Tuning a nanobody against a Helicobacter HP0495 family protein

The target is an HP0495 family protein from Helicobacter, or possibly one domain of it: MRHIEGKPNIIYPCKWEFRIIGESQERLTTIIQELVQKPYNLIIKNHSSKGRFISMHLDVEVIDETERNSIYSALSSHPEVKMVL

The starting design is a 122-residue nanobody: QVQLQESGGGLVQAGGSLRLSCAASGTGFIVPRMGWYRQAPGKEREFVATIAFLGGTKYADSVKGRFTISRDNAKNTVYLQMNSLKPEDTAVYYCAVRVLSLSRDSKVYDYWGQGTQVTVSS

Backbone model:
Amino acid sequence: MRHIEGKPNIIYPCKWEFRIIGESQERLTTIIQELVQKPYNLIIKNHSSKGRFISMHLDVEVIDETERNSIYSALSSHPEVKMVL
Amino acid sequence: QVQLQESGGGLVQAGGSLRLSCAASGTGFIVPRMGWYRQAPGKEREFVATIAFLGGTKYADSVKGRFTISRDNAKNTVYLQMNSLKPEDTAVYYCAVRVLSLSRDSKVYDYWGQGTQVTVSS
Repeated sequence: MRHIEGKPNIIYPCKWEFRIIGESQERLTTIIQELVQKPYNLIIKNHSSKGRFISMHLDVEVIDETERNSIYSALSSHPEVKMVL
Repeated sequence: QVQLQESGGGLVQAGGSLRLSCAASGTGFIVPRMGWYRQAPGKEREFVATIAFLGGTKYADSVKGRFTISRDNAKNTVYLQMNSLKPEDTAVYYCAVRVLSLSRDSKVYDYWGQGTQVTVSS
């Protein structure tokens, strides 16, 4: 969730971090590779809780707010992606 | 299952235009990438253009500036606007799509259309 009111302006292009939550590292990695079709860095949080979910951090340069929102929407479109922060 | 329906081929004089369409229909998938390839008689199939889910495009050098690829994500349809056509563009044009299954397995598949003939007369 993003605050609109009173936030500092984001200067683009910039590096943006998406936090992606799901149940399977393999399935999340495939989805990210297929839907995020530009260079990125992906970090898998293997030391997070040993529960049902896995957290992955996706670092990608975004050129403007439209591109950032498009990546968010693409990732959120797959049911195996349980949350995108 | 994915079903592909191509249209828009035909005969056109040099300098003319054609618009190809390819619709990917069915349920249970997203289409991360769509594109066009072509094959002239006696030649290998060659890349023409591709478009990603987020809108990024890539073109073969031989068609840059003359062809424009686009897609409608709501219809899972890819288009190829071909302008300033030359006899060298004569080929069978194949739609190619990559699908990502919405099932738990999240598998990726590649599908090819049956092809549509484009003939450019001089």

All structures and binding effects described here are computed predictions, not laboratory measurements. Numbering is sequential along each chain.

All three binding loops meet the target. In CDR1, Pro32 rests on target Glu34 and Leu35. In CDR2, Phe53 and Leu54 cover a target helix at Ser70, Ile71 and Ala74. In CDR3, Leu100 sits against target Ile31, Leu35 and His78, while Arg98 and Arg104 form salt bridges with target Glu34 and Glu23, respectively. Each round alters the parent sequence, meaning the best nanobody so far.

1. Problem: Binder Arg104 pairs with target Glu23 and lies against the like-charged Arg27, sharing a backbone hydrogen bond with it. Is R104K harmful or helpful? Solution: Neither, the prediction suggests. Lysine keeps that hydrogen bond and touches target Glu80, but the salt bridge goes, as does binder Pro32's contact with target Leu35. The bridge seems dispensable. The parent stays.

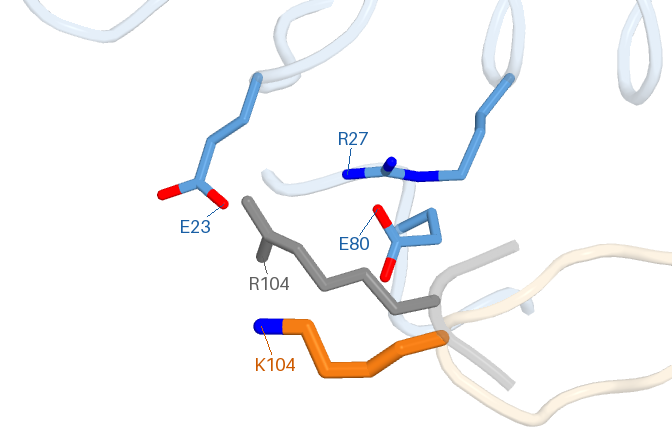
R104K beside target Glu23, Arg27 and Glu80, with the old side chain gray, the new one orange and target residues blue. Only one of the repeated predictions is pictured each time, with dashes for its possible hydrogen bonds; the discussion ignores those that don't recur across predictions.

2. Problem: Binder Leu102 leans on target His78 and Pro79. Is the L102N variant a stronger or weaker binder than the parent sequence? Solution: Neither; it is predicted to be about on par. Asparagine keeps only the Pro79 contact, suggesting that a hydrophobic side chain is optional here. Leucine remains.

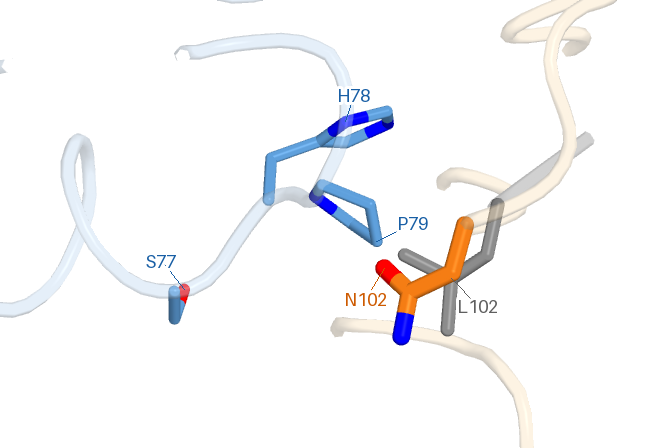
L102N with target Ser77, His78 and Pro79.

3. Problem: Binder Val99 makes no lasting contact with the target. Is binding better after V99A, or not? Solution: Not better; predicted binding is essentially unchanged. Alanine also stays off the target, which probably explains the tolerance, although binder Arg104 picks up target Glu80. The parent is kept.

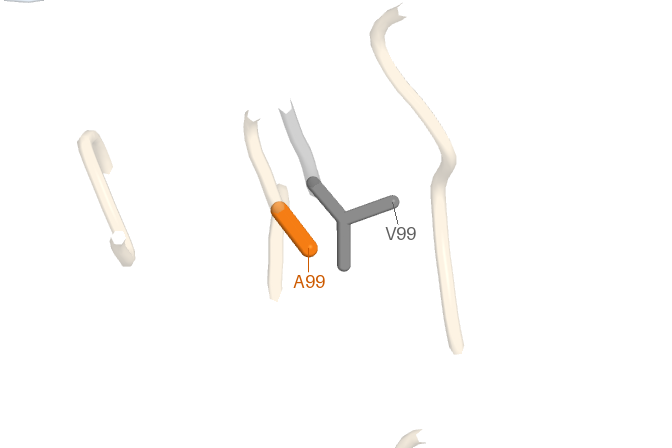
V99A, with no target residue near enough to draw.

4. Problem: Binder Pro32 touches target Glu34 and Leu35 and has a backbone hydrogen bond with Gln37. Quick check on P32Y: gain, loss, or wash? Solution: A large predicted loss. The variant cannot be placed reliably on the target and is dropped. A bulky aromatic ring probably does not fit so close to the helix.

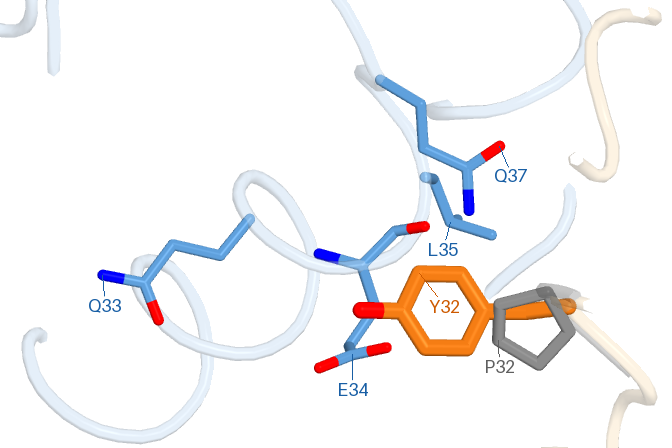
P32Y overlaid on the parent's pose, near target Gln33, Glu34, Leu35 and Gln37.

5. Problem: Binder Ser106 rests against target Arg27. Is S106T expected to be affinity-enhancing or affinity-reducing? Solution: Expected to be strongly enhancing. Threonine keeps that contact and also reaches target Ile31, while binder Arg104 gains target Glu80. The extra methyl group plausibly covers hydrophobic surface without sacrificing the hydroxyl. S106T joins the parent sequence.

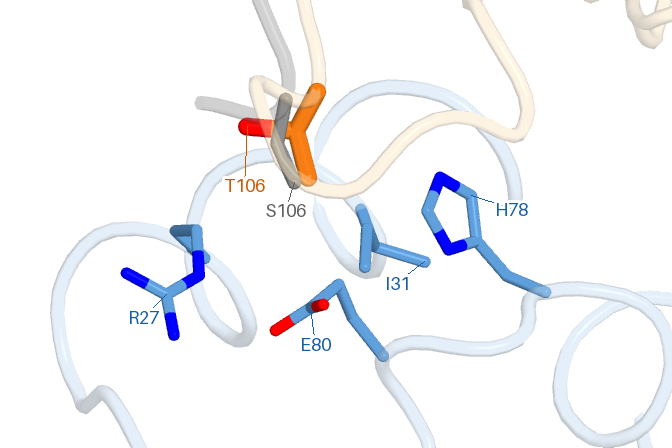
S106T among target Arg27, Ile31, His78 and Glu80.

6. Problem: Binder Pro32 meets target Glu34 and Gln37, Leu100 meets target Ile31, Leu35 and His78, and Val108 meets target Glu34. In what direction, if any, would P32Y+L100Q+V108D move binding? Solution: Sharply downward in the prediction, with no dependable binding arrangement. P32Y was already damaging alone. Glutamine on a hydrophobic patch and aspartate beside a glutamate may add to the harm, but their effects cannot be separated. None is kept.

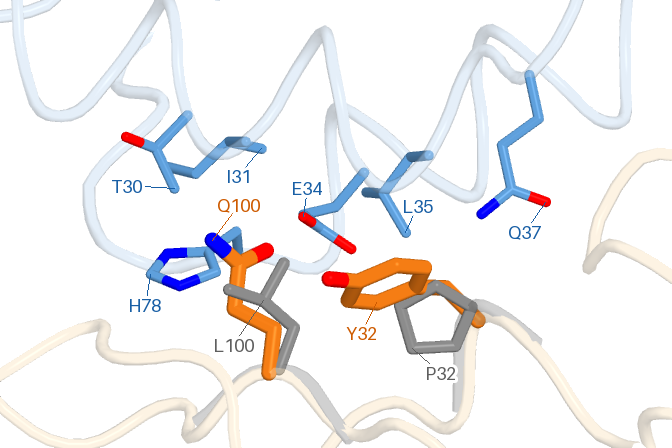
L100Q and P32Y overlaid on the parent's pose, near target Ile31, Glu34, Leu35, Gln37 and His78.

7. Problem: Binder Arg33 only grazes target Gln37. Is R33L harmful or helpful? Solution: Harmful, by the computation. Leucine grazes the same residue, but binder Leu54 loses target Ser70, and binder Arg98 loses its salt bridge to target Glu34. The damage looks indirect, perhaps a shift in the neighboring loops. Arginine stays.

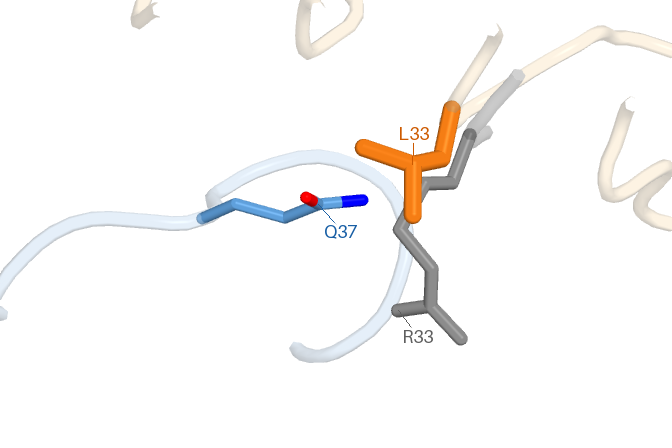
R33L next to target Gln37.

8. Problem: Binder Ala52 touches target Gln37, Ser101 has a backbone hydrogen bond with target His78, and Arg104 now bridges to target Glu23 and Glu80 beside Arg27. Is A52I+S101Q+R104Y a stronger or weaker binder than the parent sequence? Solution: Much weaker, as modelled. The first two positions keep their contacts, while tyrosine lies on target Pro79 and Glu80 without salt bridges. Binder Pro32 loses its bond to target Gln37, and Leu100 leaves target Ile31. Lost charge or added bulk could be responsible. All three are discarded.

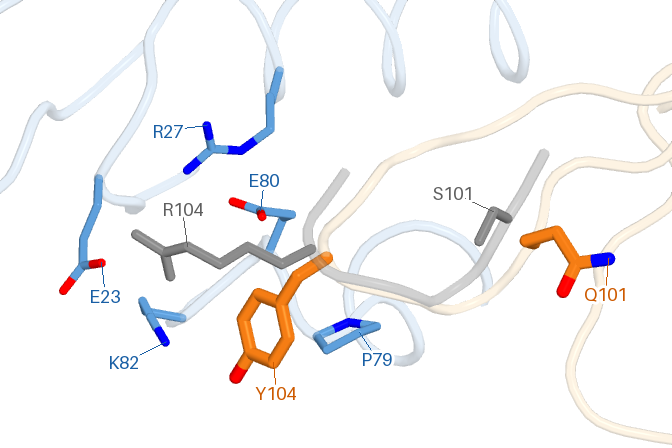
R104Y and S101Q with target Glu23, Arg27, Pro79, Glu80 and Lys82.

9. Problem: Binder Asp105 has no regular partner on the target. Is binding better after D105P, or not? Solution: Better, yes, in the prediction. Proline settles against target Arg27. Binder Ile30 trades target Leu35 for Ala74, and Phe53 gains target Leu35 and Ser70, although Leu54 leaves target Ser70 and Arg104 loses its backbone bond to target Arg27. Proline may stiffen CDR3 in a shape that suits this surface. D105P is carried forward.

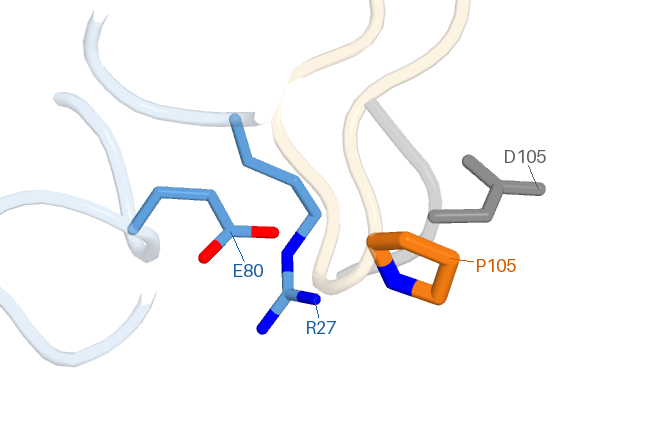
D105P near target Arg27 and Glu80.

10. Problem: Binder Arg98 forms a salt bridge with target Glu34. Quick check on R98H: gain, loss, or wash? Solution: A computed loss. Histidine, shorter and mostly neutral, makes a hydrogen bond instead, probably a poorer match for the glutamate. A new salt bridge from binder Arg104 to target Glu80 does not compensate, so the parent stands.

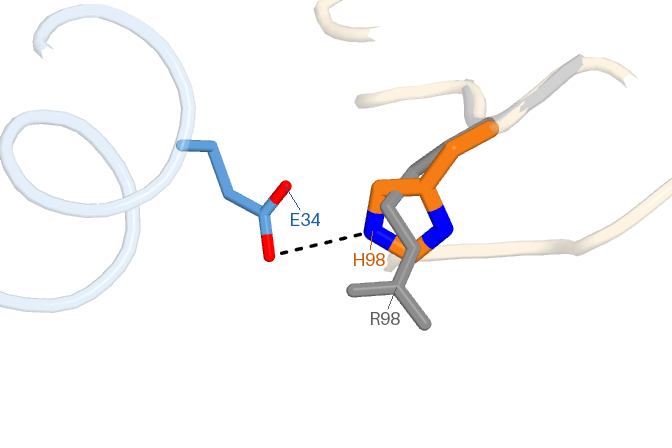
R98H facing target Glu34.

11. Problem: Binder Pro105 lies against target Arg27. Is P105N expected to enhance or reduce affinity? Solution: Expected to reduce it. Asparagine keeps that contact and even adds a backbone hydrogen bond with target Glu80. However, binder Phe53, Leu54 and Arg104 lose target Leu35, Glu67 and Pro79, respectively. This supports the idea that proline helps by shaping the loop, and it is retained.

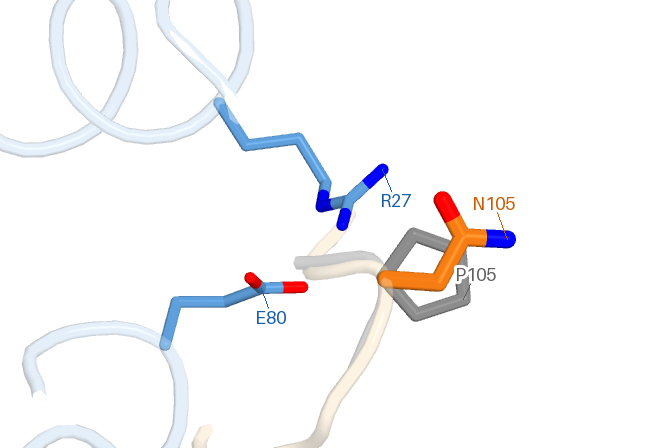
P105N near target Arg27 and Glu80.

12. Problem: Binder Leu100 nestles among target Ile31, Glu34, Leu35 and His78. In what direction, if any, would L100G move binding? Solution: Steeply downward, according to the prediction. No convincing complex emerges. Removing the side chain likely leaves a hole in the hydrophobic center of the interface and may loosen the loop. Leucine stays.

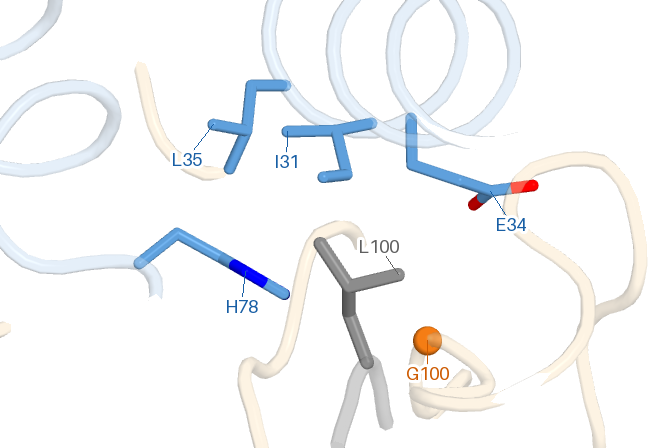
L100G overlaid on the parent's pose, with target Ile31, Glu34, Leu35 and His78.

13. Problem: Binder Ile30 sits on target Ala74. Is I30N harmful or helpful? Solution: Predicted to be very harmful. The nanobody's placement becomes uncertain. Asparagine is similar in size but polar, and burying its amide against a nonpolar surface is probably costly. The replacement is rejected.

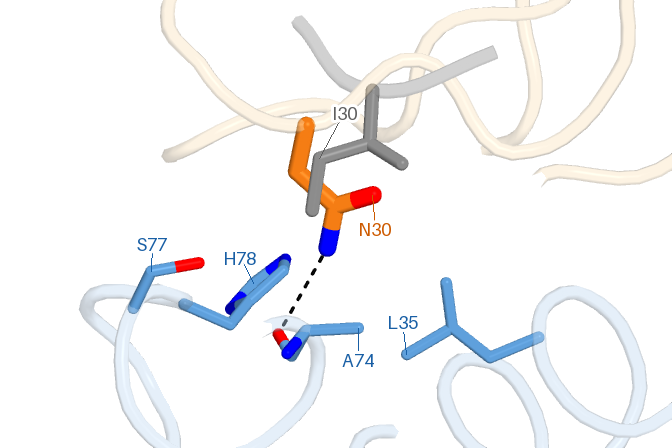
I30N with target Leu35, Ala74, Ser77 and His78.

14. Problem: Binder Arg33 now hydrogen-bonds to target Gln37. Is the R33K variant a stronger or weaker binder than the parent sequence? Solution: Neither; the two are modelled as roughly equal. Lysine merely brushes that glutamine, so the bond seems inessential. Given leucine's earlier result, polar character may matter more. The parent is unchanged.

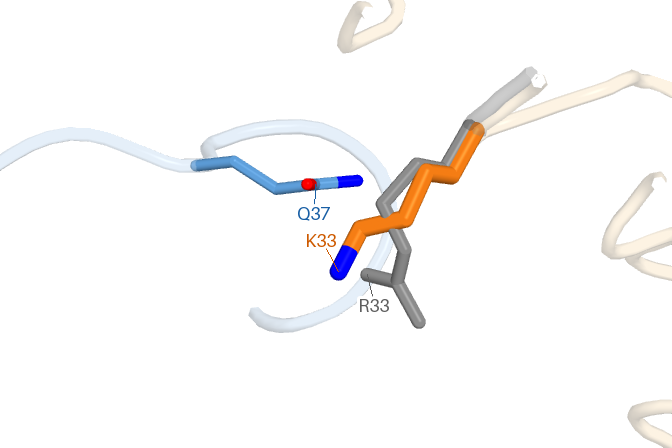
R33K next to target Gln37.

15. Problem: Binder Ile30 touches target Ala74, Arg33 bonds to target Gln37, and Leu54 contacts target Lys38, Glu67 and Ile71. Is binding better after I30N+R33H+L54G, or not? Solution: Not; it is predicted to be far worse, with no trustworthy placement. I30N alone could account for this, so the round says little about the other two replacements. None is adopted.

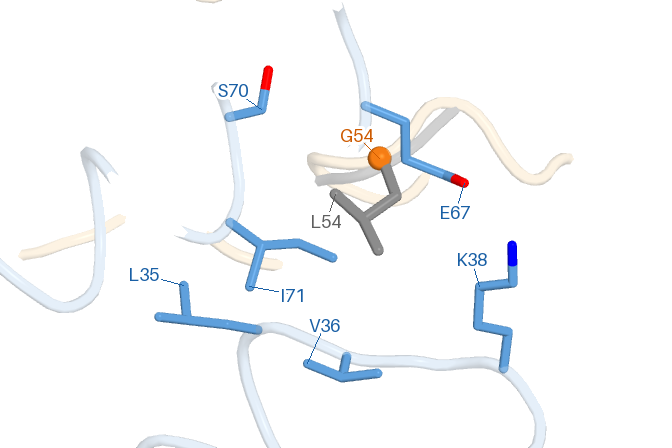
L54G overlaid on the parent's pose, near target Leu35, Val36, Lys38, Glu67, Ser70 and Ile71.

16. Problem: Binder Ala52 rests on target Gln37. Quick check on A52P: gain, loss, or wash? Solution: A predicted loss. Proline keeps the contact, and binder Leu54 gains a backbone-to-backbone hydrogen bond with the same glutamine. Yet binder Pro32 loses its bond there, Ile30 leaves target Ala74, and Leu100 leaves target Leu35. Proline may reshape CDR2 at the other loops' expense. Alanine remains.

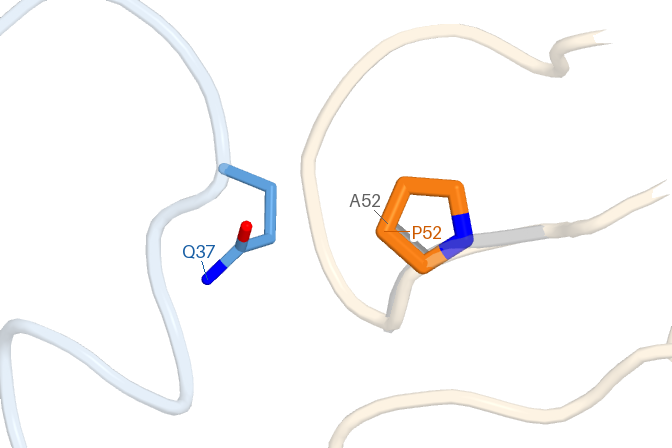
A52P beside target Gln37.

17. Problem: Binder Ile30, Arg33 and Arg98 engage target Ala74, Gln37 and Glu34, respectively. Is I30G+R33L+R98N expected to be affinity-enhancing or affinity-reducing? Solution: Expected to be greatly reducing. No reliable complex is available to inspect. Losing a hydrophobic contact and a salt bridge together is a plausible cause, but each position has shown sensitivity, and none can be singled out. The parent holds.

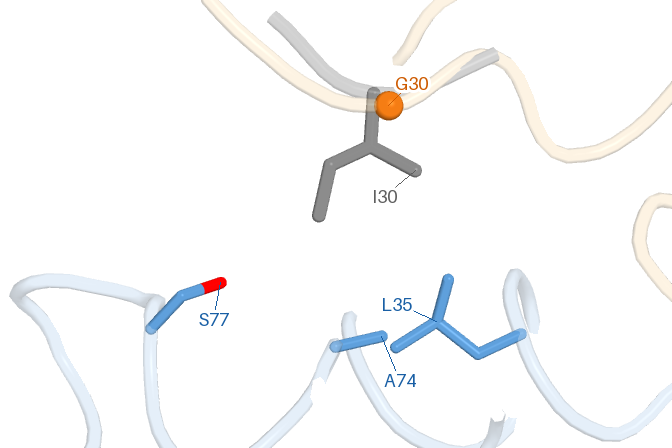
I30G overlaid on the parent's pose, near target Leu35, Ala74 and Ser77.

18. Problem: Binder Pro32 touches target Glu34, Pro32 and Arg33 both hydrogen-bond with target Gln37, and Ser101 has a backbone bond with target His78. In what direction, if any, would P32V+R33N+S101L move binding? Solution: Upward, as computed. All three new residues preserve those contacts, while binder Ile30 regains target Leu35 and Leu100 leaves target Glu34. CDR1 may sit more snugly, but the contacts do not clearly explain the gain, and no replacement can be credited alone. All three enter the parent sequence.

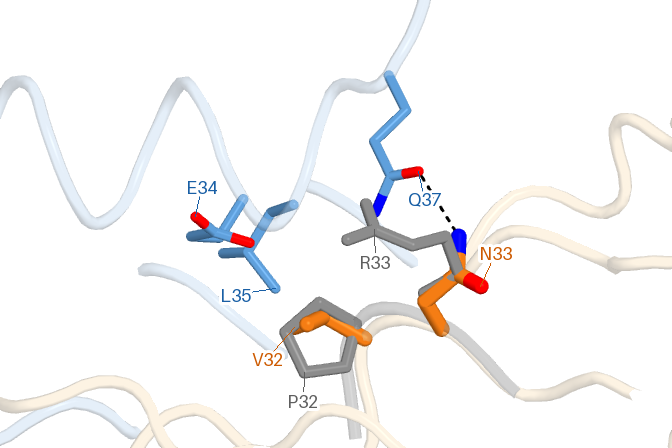
P32V and R33N with target Glu34, Leu35 and Gln37.

19. Problem: Binder Leu100 presses against target Ile31, Leu35 and His78. Is L100S harmful or helpful? Solution: Severely harmful, the prediction indicates. The variant finds no well-defined position on the target. Like glycine, small polar serine presumably cannot fill the hydrophobic space that leucine occupies. Leucine is kept.

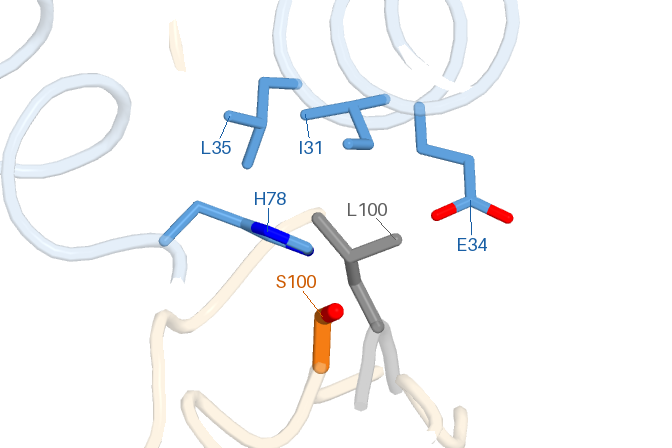
L100S among target Ile31, Glu34, Leu35 and His78.

The best design carries P32V+R33N+S101L+D105P+S106T. It is predicted to bind far better than the starting design, and its interface is modelled with confidence.

Its sequence is: QVQLQESGGGLVQAGGSLRLSCAASGTGFIVVNMGWYRQAPGKEREFVATIAFLGGTKYADSVKGRFTISRDNAKNTVYLQMNSLKPEDTAVYYCAVRVLLLSRPTKVYDYWGQGTQVTVSS

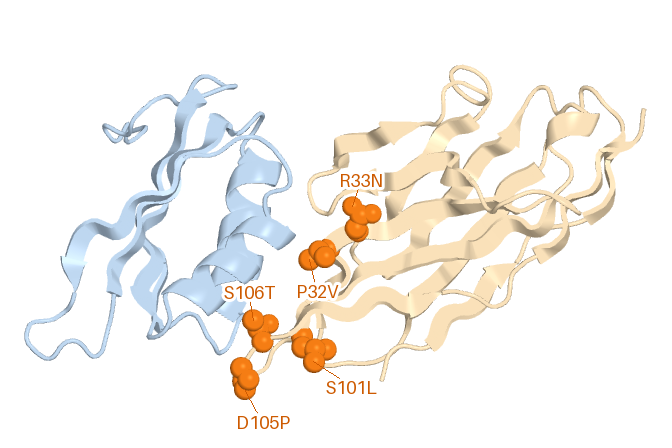
The final complex, with the target pale blue, the binder pale orange and side chains that differ from the start as orange spheres.

The predictions favor a binder that covers the target's hydrophobic helical surface. Binder Leu100 lies on target Ile31, Leu35 and His78, and binder Ile30 on target Leu35 and Ala74. Both appear to need sizable nonpolar side chains. Binder Phe53 and Leu54 extend this coverage toward target Ser70 and Ile71, though neither is tested alone.

Around that core, the predictions favor threonine at binder position 106, which ends up touching target Ile31 and hydrogen-bonding with His78 and Glu80, and a rigid proline at binder position 105. They also prefer a compact residue at 32, a polar one at 33 and alanine at 52. Arginine does better than histidine at binder position 98, although its salt bridge is not among the final contacts. Binder positions 99 and 102 each tolerate the change tried, and 104 accepts either arginine or lysine.

The things to avoid are small or polar residues at binder positions 30 and 100, a bulky ring at 32, leucine at 33 and proline at 52. An extra hydrogen bond brings no predicted benefit here when it comes with the loss of hydrophobic contacts elsewhere.